# Swaps in an antibody Fv against 7-alpha-hydroxysteroid dehydrogenase

Target, 7-alpha-hydroxysteroid dehydrogenase from Klebsiella pneumoniae: MNNSAKIALVTGGSRGLGRATVEALAQRGVNVVLTYKTCLAEANEVVTRVEALGARAIALPFSAGRNRHL

Starting Fv (heavy chain H: and light chain L:, each numbered sequentially): VH: EVQLVESGGGLVKPGGSLRLSCAASGFTIGDQQANWVRQAPGKGLEWVGRIKQKAAGSPTDYAAPVKGRFTISRDDSKNTLYLQMNSLKSEDTAVYYCTTVILDSSTGNLYFYWGQGTLVTVSS VL: QSVLTQPPSVSGAPGQRVTISCTGSSSNIGGGRKVYWYQQLPGTAPKLIIYGDNLRPSGVPDRFSASKSGPSASLAITGLQAEDEADYYCQSFDNSVNDGVVFGTGTKVTVL

Predicted starting complex, target first:
């Protein structure tokens, strides 16, 4: 019965072609995990726009996993 | 030109049924999430329910006061969204709006569209 | 059903700043969910003026701004004009009802 929500990972999803990809996926109802390098504000705007289009998103910093492993 | 046009409102007795339509033009309604929102005369906005994109399987969600009584559907061949309302009560009296959000991929702009609404009156 | 609380009315003279509060709970605004603001002129459908806490759609003047802190959000209108006299609604999503939409109680803005 449960329709598994589709989740896509898009690296560099906060600007440029990555953002366009994230937003196109959101328009189709695909949930997104995106990464960004430096600008949290840009990433949060993309998350907000994904949510306005009716999907869910989370934004992760590009190097968060590496930093946490050190 | 993007438009949403609601129709099918009218006077109905308590316990009755009514089907509202939301005809979309200038875009494909099945490519978008859409919501029904209502407003009782002189009152505030109240969410009724939503239908998600065809590509996501068109799942629906409903507000508690209407769940089990109202059904949202879409006919993609007619580019039209529907709200089937059953077991109507006086508190369902409202103007009913359909709404959607469209991404213009060429500009990156989001556009938020509302129809002009259709009045449903439930009165004995 | 969940609702976001707004003052019933606020007023200001032309050119002044008015603010409208919107208070939710931990299942919506307080849980990090985004806030949207609508303007409804008399006899018309609502128009979105703020999405995603503080972003303006194309064509909305920058004298409309918004912020969010904890369970509360605020809409500010600076340079108040006669055409700003309308009802204003906040909106968010509620985690406890499968991302259901919740609206505020509405605020009438009167221009003196």
């Amino acid at each position: 019965m449960n329709n598994s929500a589709k989740i896509a990972l898009v690296t560099g999803g906060s600007r440029g072609l990555g953002r366009a990809t994230v937003e196109a996926l959101a328009q189709r109802g695909v949930n997104v995990v995106l990464t960004y390098k430096t600008c949290l504000a840009e990433a949060n705007e993309v998350v907000t726009r994904v949510e306005a289009l009716g999907a869910r998103a989370i934004a992760l910093p590009f190097s968060a996993g590496r930093n946490r492993h050190l | 030109e993007v438009q949403l046009v609601e129709s099918g409102g009218g006077l109905v007795k308590p316990g009755g049924s009514l089907r509202l339509s939301c005809a979309a033009s200038g875009f494909t309604i099945g490519d978008q999430q859409a919501n029904w929102v209502r407003q009782a005369p002189g009152k505030g906005l109240e969410w009724v329910g939503r239908i998600k994109q065809k590509a996501a399987g068109s799942p629906t969600d409903y507000a508690a006061p209407v769940k089990g009584r109202f059904t949202i559907s879409r006919d993609d061949s007619k580019n039209t969204l529907y709200l089937q309302m059953n077991s109507l009560k006086s508190e369902d009296t409202a103007v009913y709006y359909c709404t959607t959000v469209i991404l213009d991929s060429s500009t990156g702009n989001l556009y938020f569209y509302w129809g002009q609404g259709t009045l449903v009156t439930v009165s004995s | 059903q969940s609702v976001l609380t707004q003052p019933p009315s606020v007023s200001g003279a032309p050119g002044q700043r008015v603010t409208i509060s919107c208070t939710g709970s931990s299942s919506n605004i307080g849980g990090g969910r985004k806030v949207y603001w609508y303007q409804q002129l008399p006899g018309t459908a609502p128009k979105l003026i703020i999405y995603g806490d503080n972003l303006r759609p194309s064509g909305v003047p920058d004298r409309f701004s918004a912020s969010k802190s904890g369970p509360s959000a605020s809409l500010a209108i600076t340079g108040l004009q006669a055409e700003d006299e309308a009802d204003y609604y906040c909106q968010s999503f509620d985690n406890s009802v499968n991302d259901g939409v919740v609206f505020g109680t509405g605020t009438k803005v009167t221009v003196l």

All structures and binding changes here are computed predictions rather than measurements.

## Variant 1

Q: What do H:D31V and L:G52L do to the starting design?

A: Predicted affinity falls sharply. The original residues only graze target Q27 and T48, respectively. The variant cannot be placed reliably on the target, so contacts cannot explain the loss or assign it to either swap.

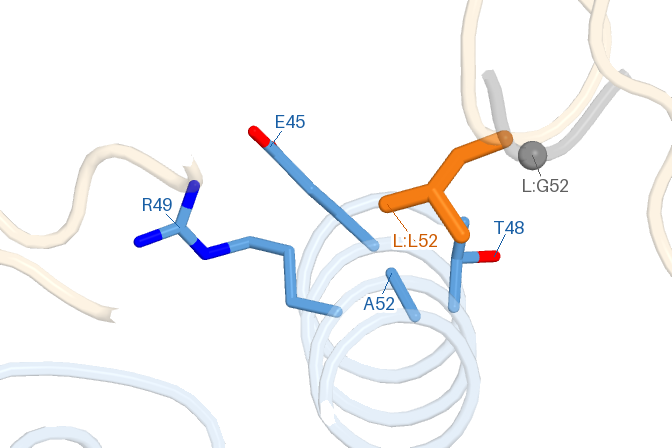
L:G52L laid onto the earlier pose near target E45, T48, R49 and A52, with the old side chain gray, the new one orange and the target blue. Each close-up shows one of several predicted models, with close polar atoms joined by dashes; some don't hold up in repeat predictions, and the text doesn't count them.

## Variant 2

Q: How do L:K34R and L:F93L fare?

A: Predicted affinity rises, and this becomes the working design. L:K34 hardly reaches the target, whereas arginine hydrogen-bonds to target T48 and meets E51 through packing and a backbone hydrogen bond. L:L93 also rests against E51, where phenylalanine had no lasting contact. Nearby, L:R33 gains a salt bridge to E51, so the pair may help by enclosing this acidic helix residue.

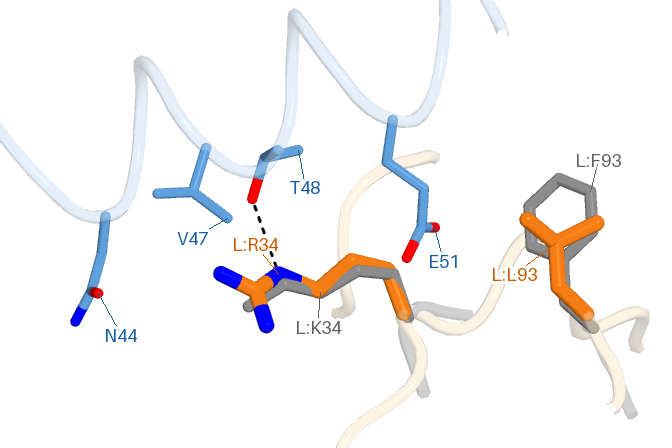
L:K34R and L:F93L with target N44, V47, T48 and E51.

## Variant 3

Q: What happens with H:K52W and H:G108P?

A: Predicted affinity is about the same, and neither is kept. Tryptophan trades lysine's hydrogen bond to the target G54 backbone for packing against G29, G54 and A55. Proline preserves glycine's backbone bond to target R49. Gains and losses may cancel.

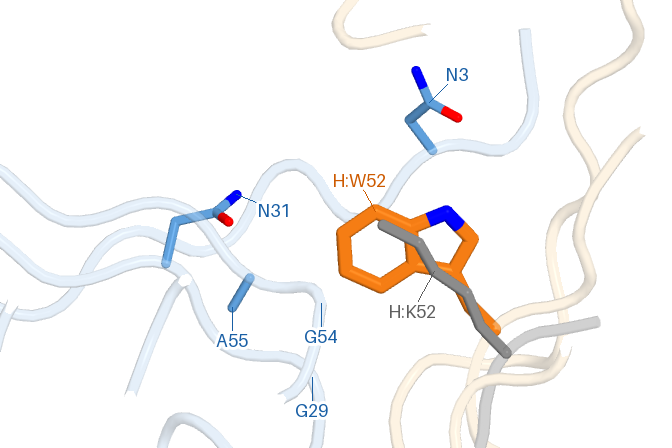
H:K52W with target G29, G54 and A55.

## Variant 4

Q: What does L:R33F change?

A: It is predicted to weaken binding. Phenylalanine lies against target R56 and removes a positive charge beside it, but gives up the salt bridge to E51. That bridge seems to be worth more than relief from the repulsion.

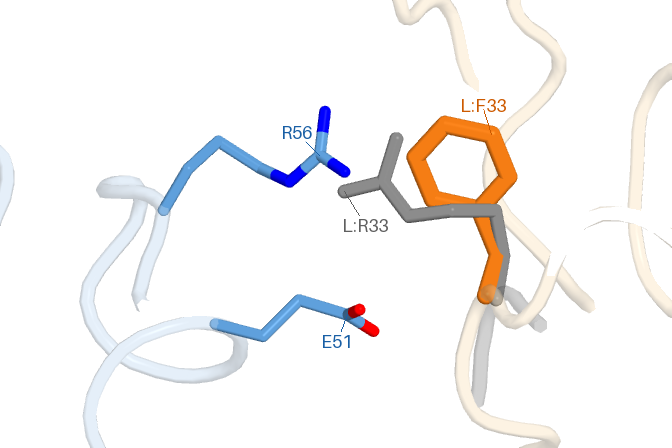
L:R33F with target E51 and R56.

## Variant 5

Q: How does H:D31N compare?

A: Predicted affinity holds steady, so the working design stays. Both residues hydrogen-bond to target Q27 through their backbone, which suggests the side chain's charge matters little.

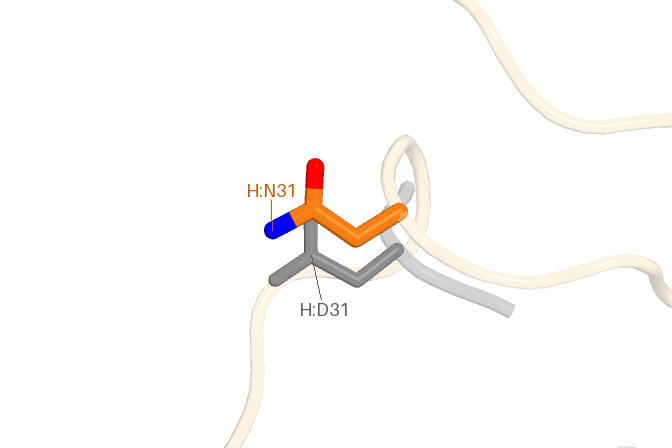
H:D31N, with no target residue close enough to draw.

## Variant 6

Q: What follows from L:G52Y?

A: Predicted affinity decreases greatly. Glycine just brushes target T48, and the tyrosine variant has no dependable pose. Since the leucine in variant 1 accompanies a similar loss, there may be little room beside this helix.

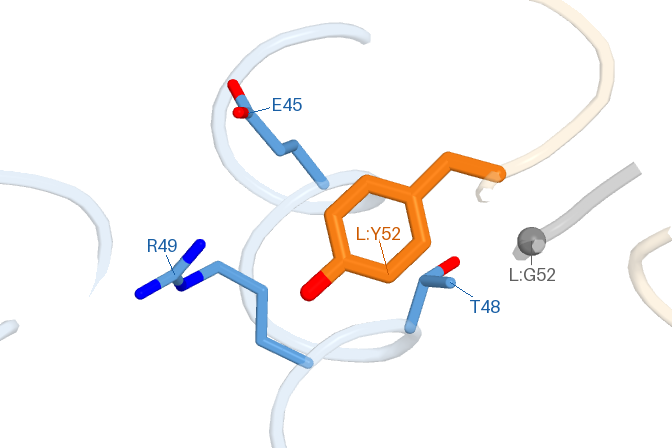
L:G52Y with target E45, T48 and R49.

## Variant 7

Q: What about H:A56P with H:F112R?

A: Predicted affinity falls. Proline loosens alanine's packing against target N3, and arginine loses phenylalanine's contact with target A52. A charged group probably suits that small nonpolar residue poorly, though either swap could be responsible.

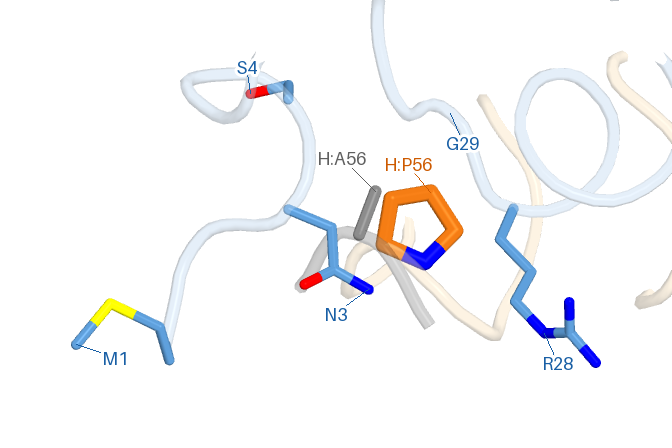
H:A56P with target N3, R28 and G29.

## Variant 8

Q: How do H:G57Y and L:G52H fare?

A: The pair is predicted to weaken binding. Where the glycines made little or no contact, tyrosine reaches target M1 and histidine hydrogen-bonds to T48. However, H:L110 and H:F112 lose their packing against target L53 and A52, and the E51 salt bridge passes from L:R33 to L:R34. The added bulk may displace more useful contacts.

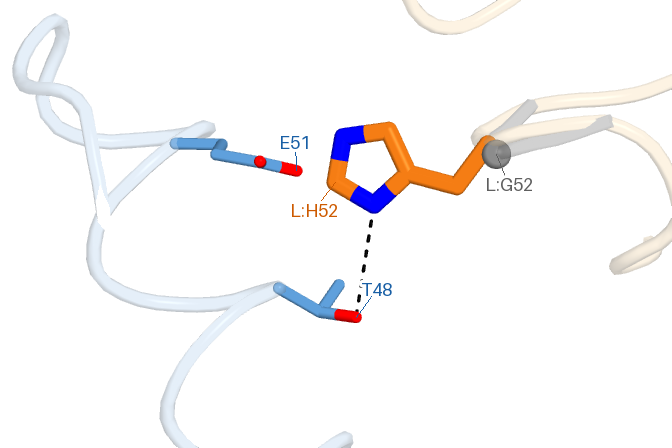
L:G52H with target T48 and E51, the old binder laid onto the new pose.

## Variant 9

Q: What do H:A55Y, L:G52T and L:D99Q do together?

A: Predicted affinity decreases. Tyrosine spreads over target K6, R28 and V30 but loses alanine's backbone bond to N3. Threonine packs against target T48, while L:R34 loses its hydrogen bond there. Glutamine still touches target R56 but cannot form aspartate's salt bridge. The lost polar contacts plausibly outweigh the new packing, though no swap is isolated.

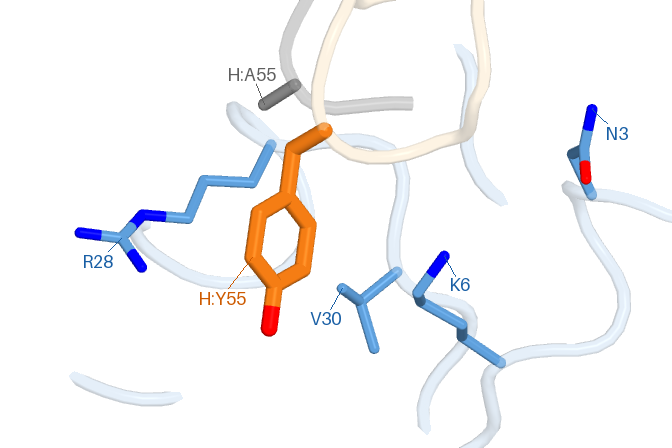
H:A55Y with target N3, K6, R28 and V30.

## Variant 10

Q: What is the effect of H:Q53I?

A: Predicted affinity falls. Glutamine hydrogen-bonds to the target backbone at Q27 and L53, whereas isoleucine only leans on R28. These backbone groups appear to need a polar partner, which a hydrocarbon side chain cannot be.

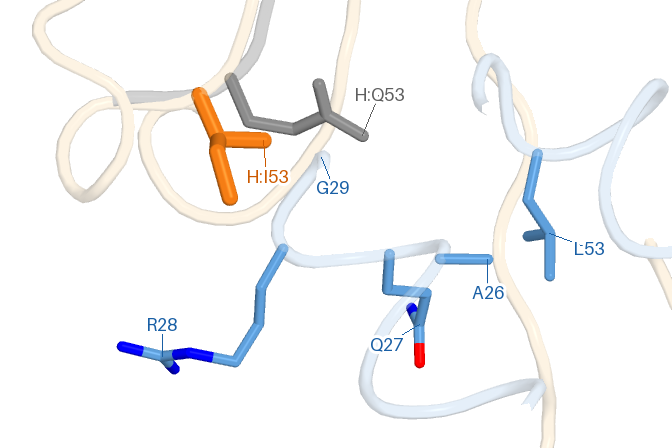
H:Q53I with target Q27, R28 and L53.

## Variant 11

Q: What happens with H:A55E and H:G108Y?

A: They are predicted to weaken binding. Both positions keep their contacts, while glutamate adds a salt bridge to target R28 and tyrosine adds packing against A20. Elsewhere, hydrogen bonds from H:K52 to target G54 and from L:Y36 to target E51 disappear. The contacts do not clearly explain the result.

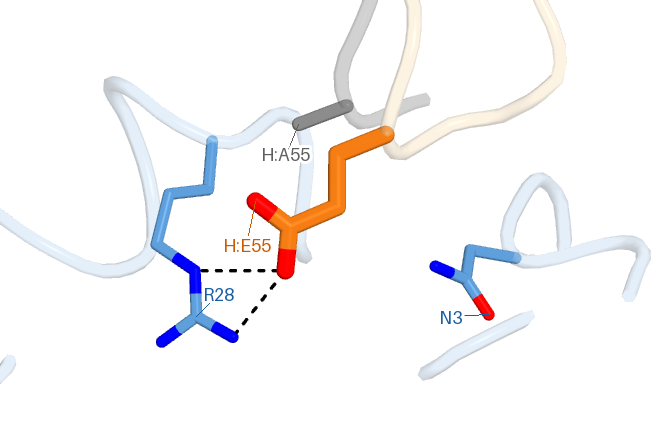
H:A55E with target N3 and R28.

## Variant 12

Q: What does H:Q33M change?

A: Predicted affinity increases, and the swap joins the working design. Glutamine only skims target L53 and G54, while methionine packs against both. Its flexible, nonpolar side chain probably fits this helix end better. H:V101 also gains packing against target A52, although several light-chain contacts with E51 are lost.

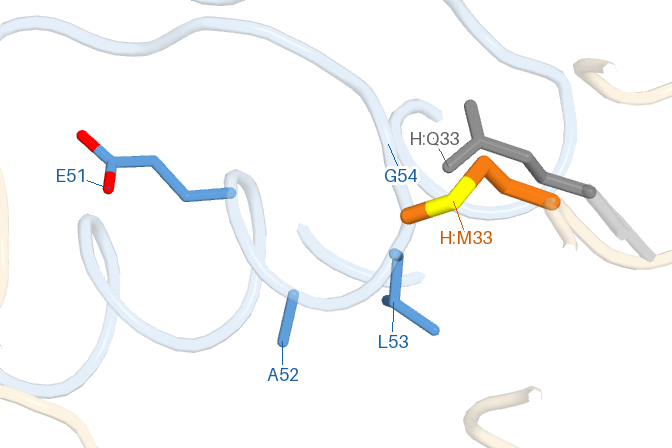
H:Q33M with target E51, A52, L53 and G54.

## Variant 13

Q: How does L:R33Y compare?

A: Predicted affinity decreases. Arginine's salt bridge to target E51 is lost, and tyrosine finds no stable contact. L:R34 picks up a bridge to E51, apparently without making up the difference. As with phenylalanine, a ring seems a poor substitute for the charge.

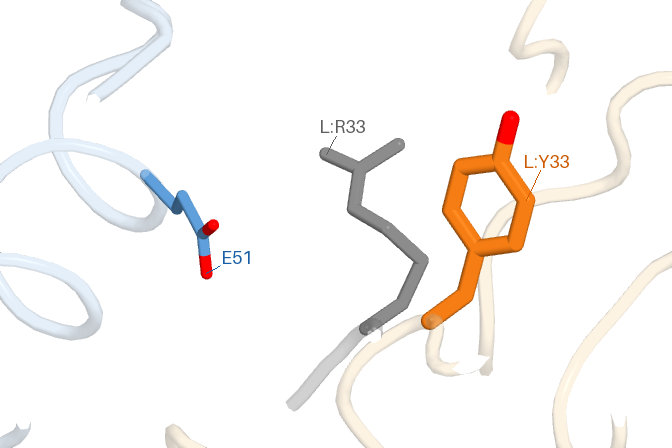
L:R33Y with target E51.

## Variant 14

Q: What do H:I29L, H:Q32E and L:V101T do together?

A: They are predicted to strengthen binding, and all three enter the working design. H:Q32 hydrogen-bonds to target Q27, whereas H:E32 forms a salt bridge with target R49. The other two positions have no lasting target contact before or after. The pose shifts, adding packing between H:M33 and target A52 while H:L103 leaves L53. The new charge pair is a plausible cause, but its share cannot be separated.

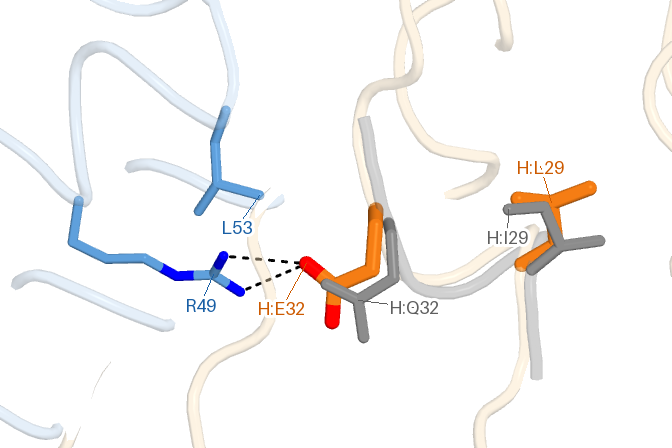
H:Q32E and H:I29L with target R49 and L53, the old binder laid onto the new pose.

## Variant 15

Q: What about H:A34M, L:V97D and L:G100A?

A: Predicted affinity is essentially unchanged, and none is kept. No old or new residue at these positions holds a contact with the target. L:N95 gains a backbone hydrogen bond to target R56, without evident benefit.

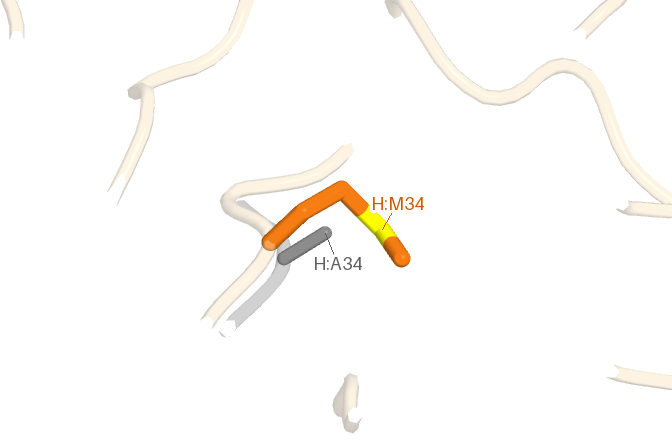
H:A34M, with no target residue near enough to show.

## Variant 16

Q: How do L:N54S and L:V97D fare?

A: Predicted affinity stays level, leaving the working design as it is. Serine loses asparagine's faint touch on target N44, which probably contributes little, and L:D97 stays clear of the target, as valine does.

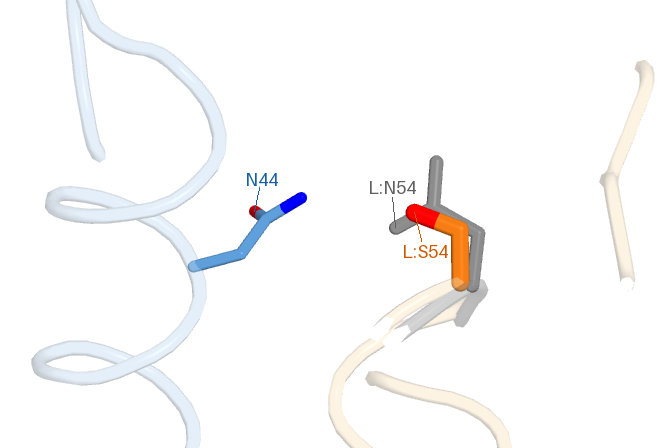
L:N54S with target N44.

## Variant 17

Q: What does L:V97D do alone?

A: Predicted affinity hardly moves, and the swap is not kept. Neither valine nor aspartate engages the target steadily, which may explain why such different side chains are tolerated.

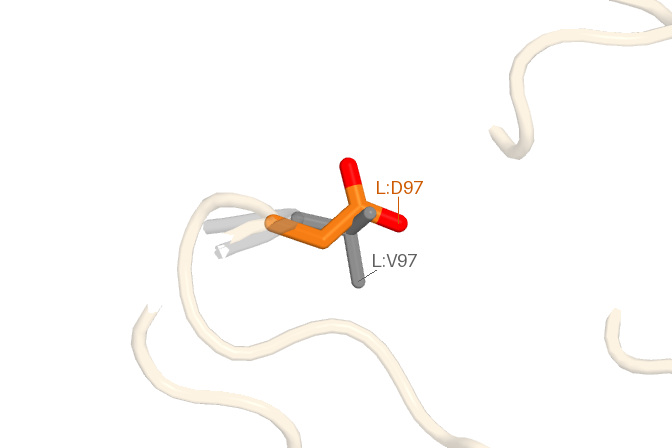
L:V97D, with no target residue within drawing range.

## The final design

Variant 14 is the best overall, with predicted affinity far above that of the start. It carries H:I29L, H:Q32E, H:Q33M, L:K34R, L:F93L and L:V101T.

Final sequence: VH: EVQLVESGGGLVKPGGSLRLSCAASGFTLGDEMANWVRQAPGKGLEWVGRIKQKAAGSPTDYAAPVKGRFTISRDDSKNTLYLQMNSLKSEDTAVYYCTTVILDSSTGNLYFYWGQGTLVTVSS VL: QSVLTQPPSVSGAPGQRVTISCTGSSSNIGGGRRVYWYQQLPGTAPKLIIYGDNLRPSGVPDRFSASKSGPSASLAITGLQAEDEADYYCQSLDNSVNDGTVFGTGTKVTVL

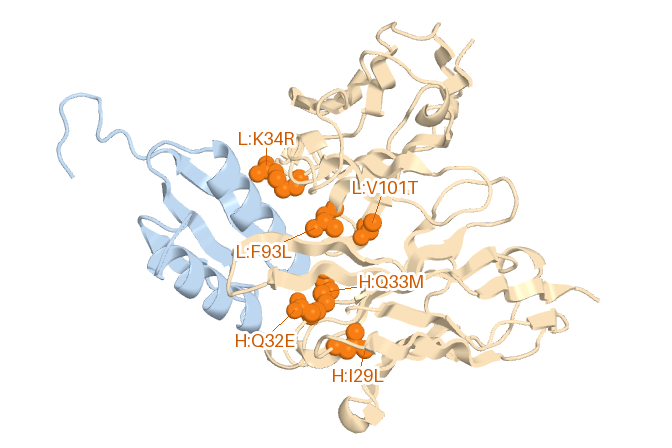
The whole final complex, with the target pale blue, the binder pale orange and side chains that differ from the start as orange spheres.

## What does this target want from a binder?

The predictions favor complementary charges along the target helix bearing R49 and E51 and the strand after it: acidic H:E32 for R49, basic L:R33 for E51 and acidic L:D99 for R56. L:R34 and L:L93 pack around E51. Of these positions, only L:R33 is tested by single swaps.

At the helix end, the predictions favor flexible, nonpolar H:M33 against target A52, L53 and G54, with polar H:Q53 hydrogen-bonding to the nearby target backbone.

They disfavor aromatic replacements for L:R33 and a nonpolar replacement for H:Q53. They also favor leaving L:G52 small, since every variant that enlarges it loses predicted affinity, though only tyrosine is tested alone. Extra contacts are no guarantee of a predicted gain, especially when established salt bridges, hydrogen bonds or packing are lost along the way.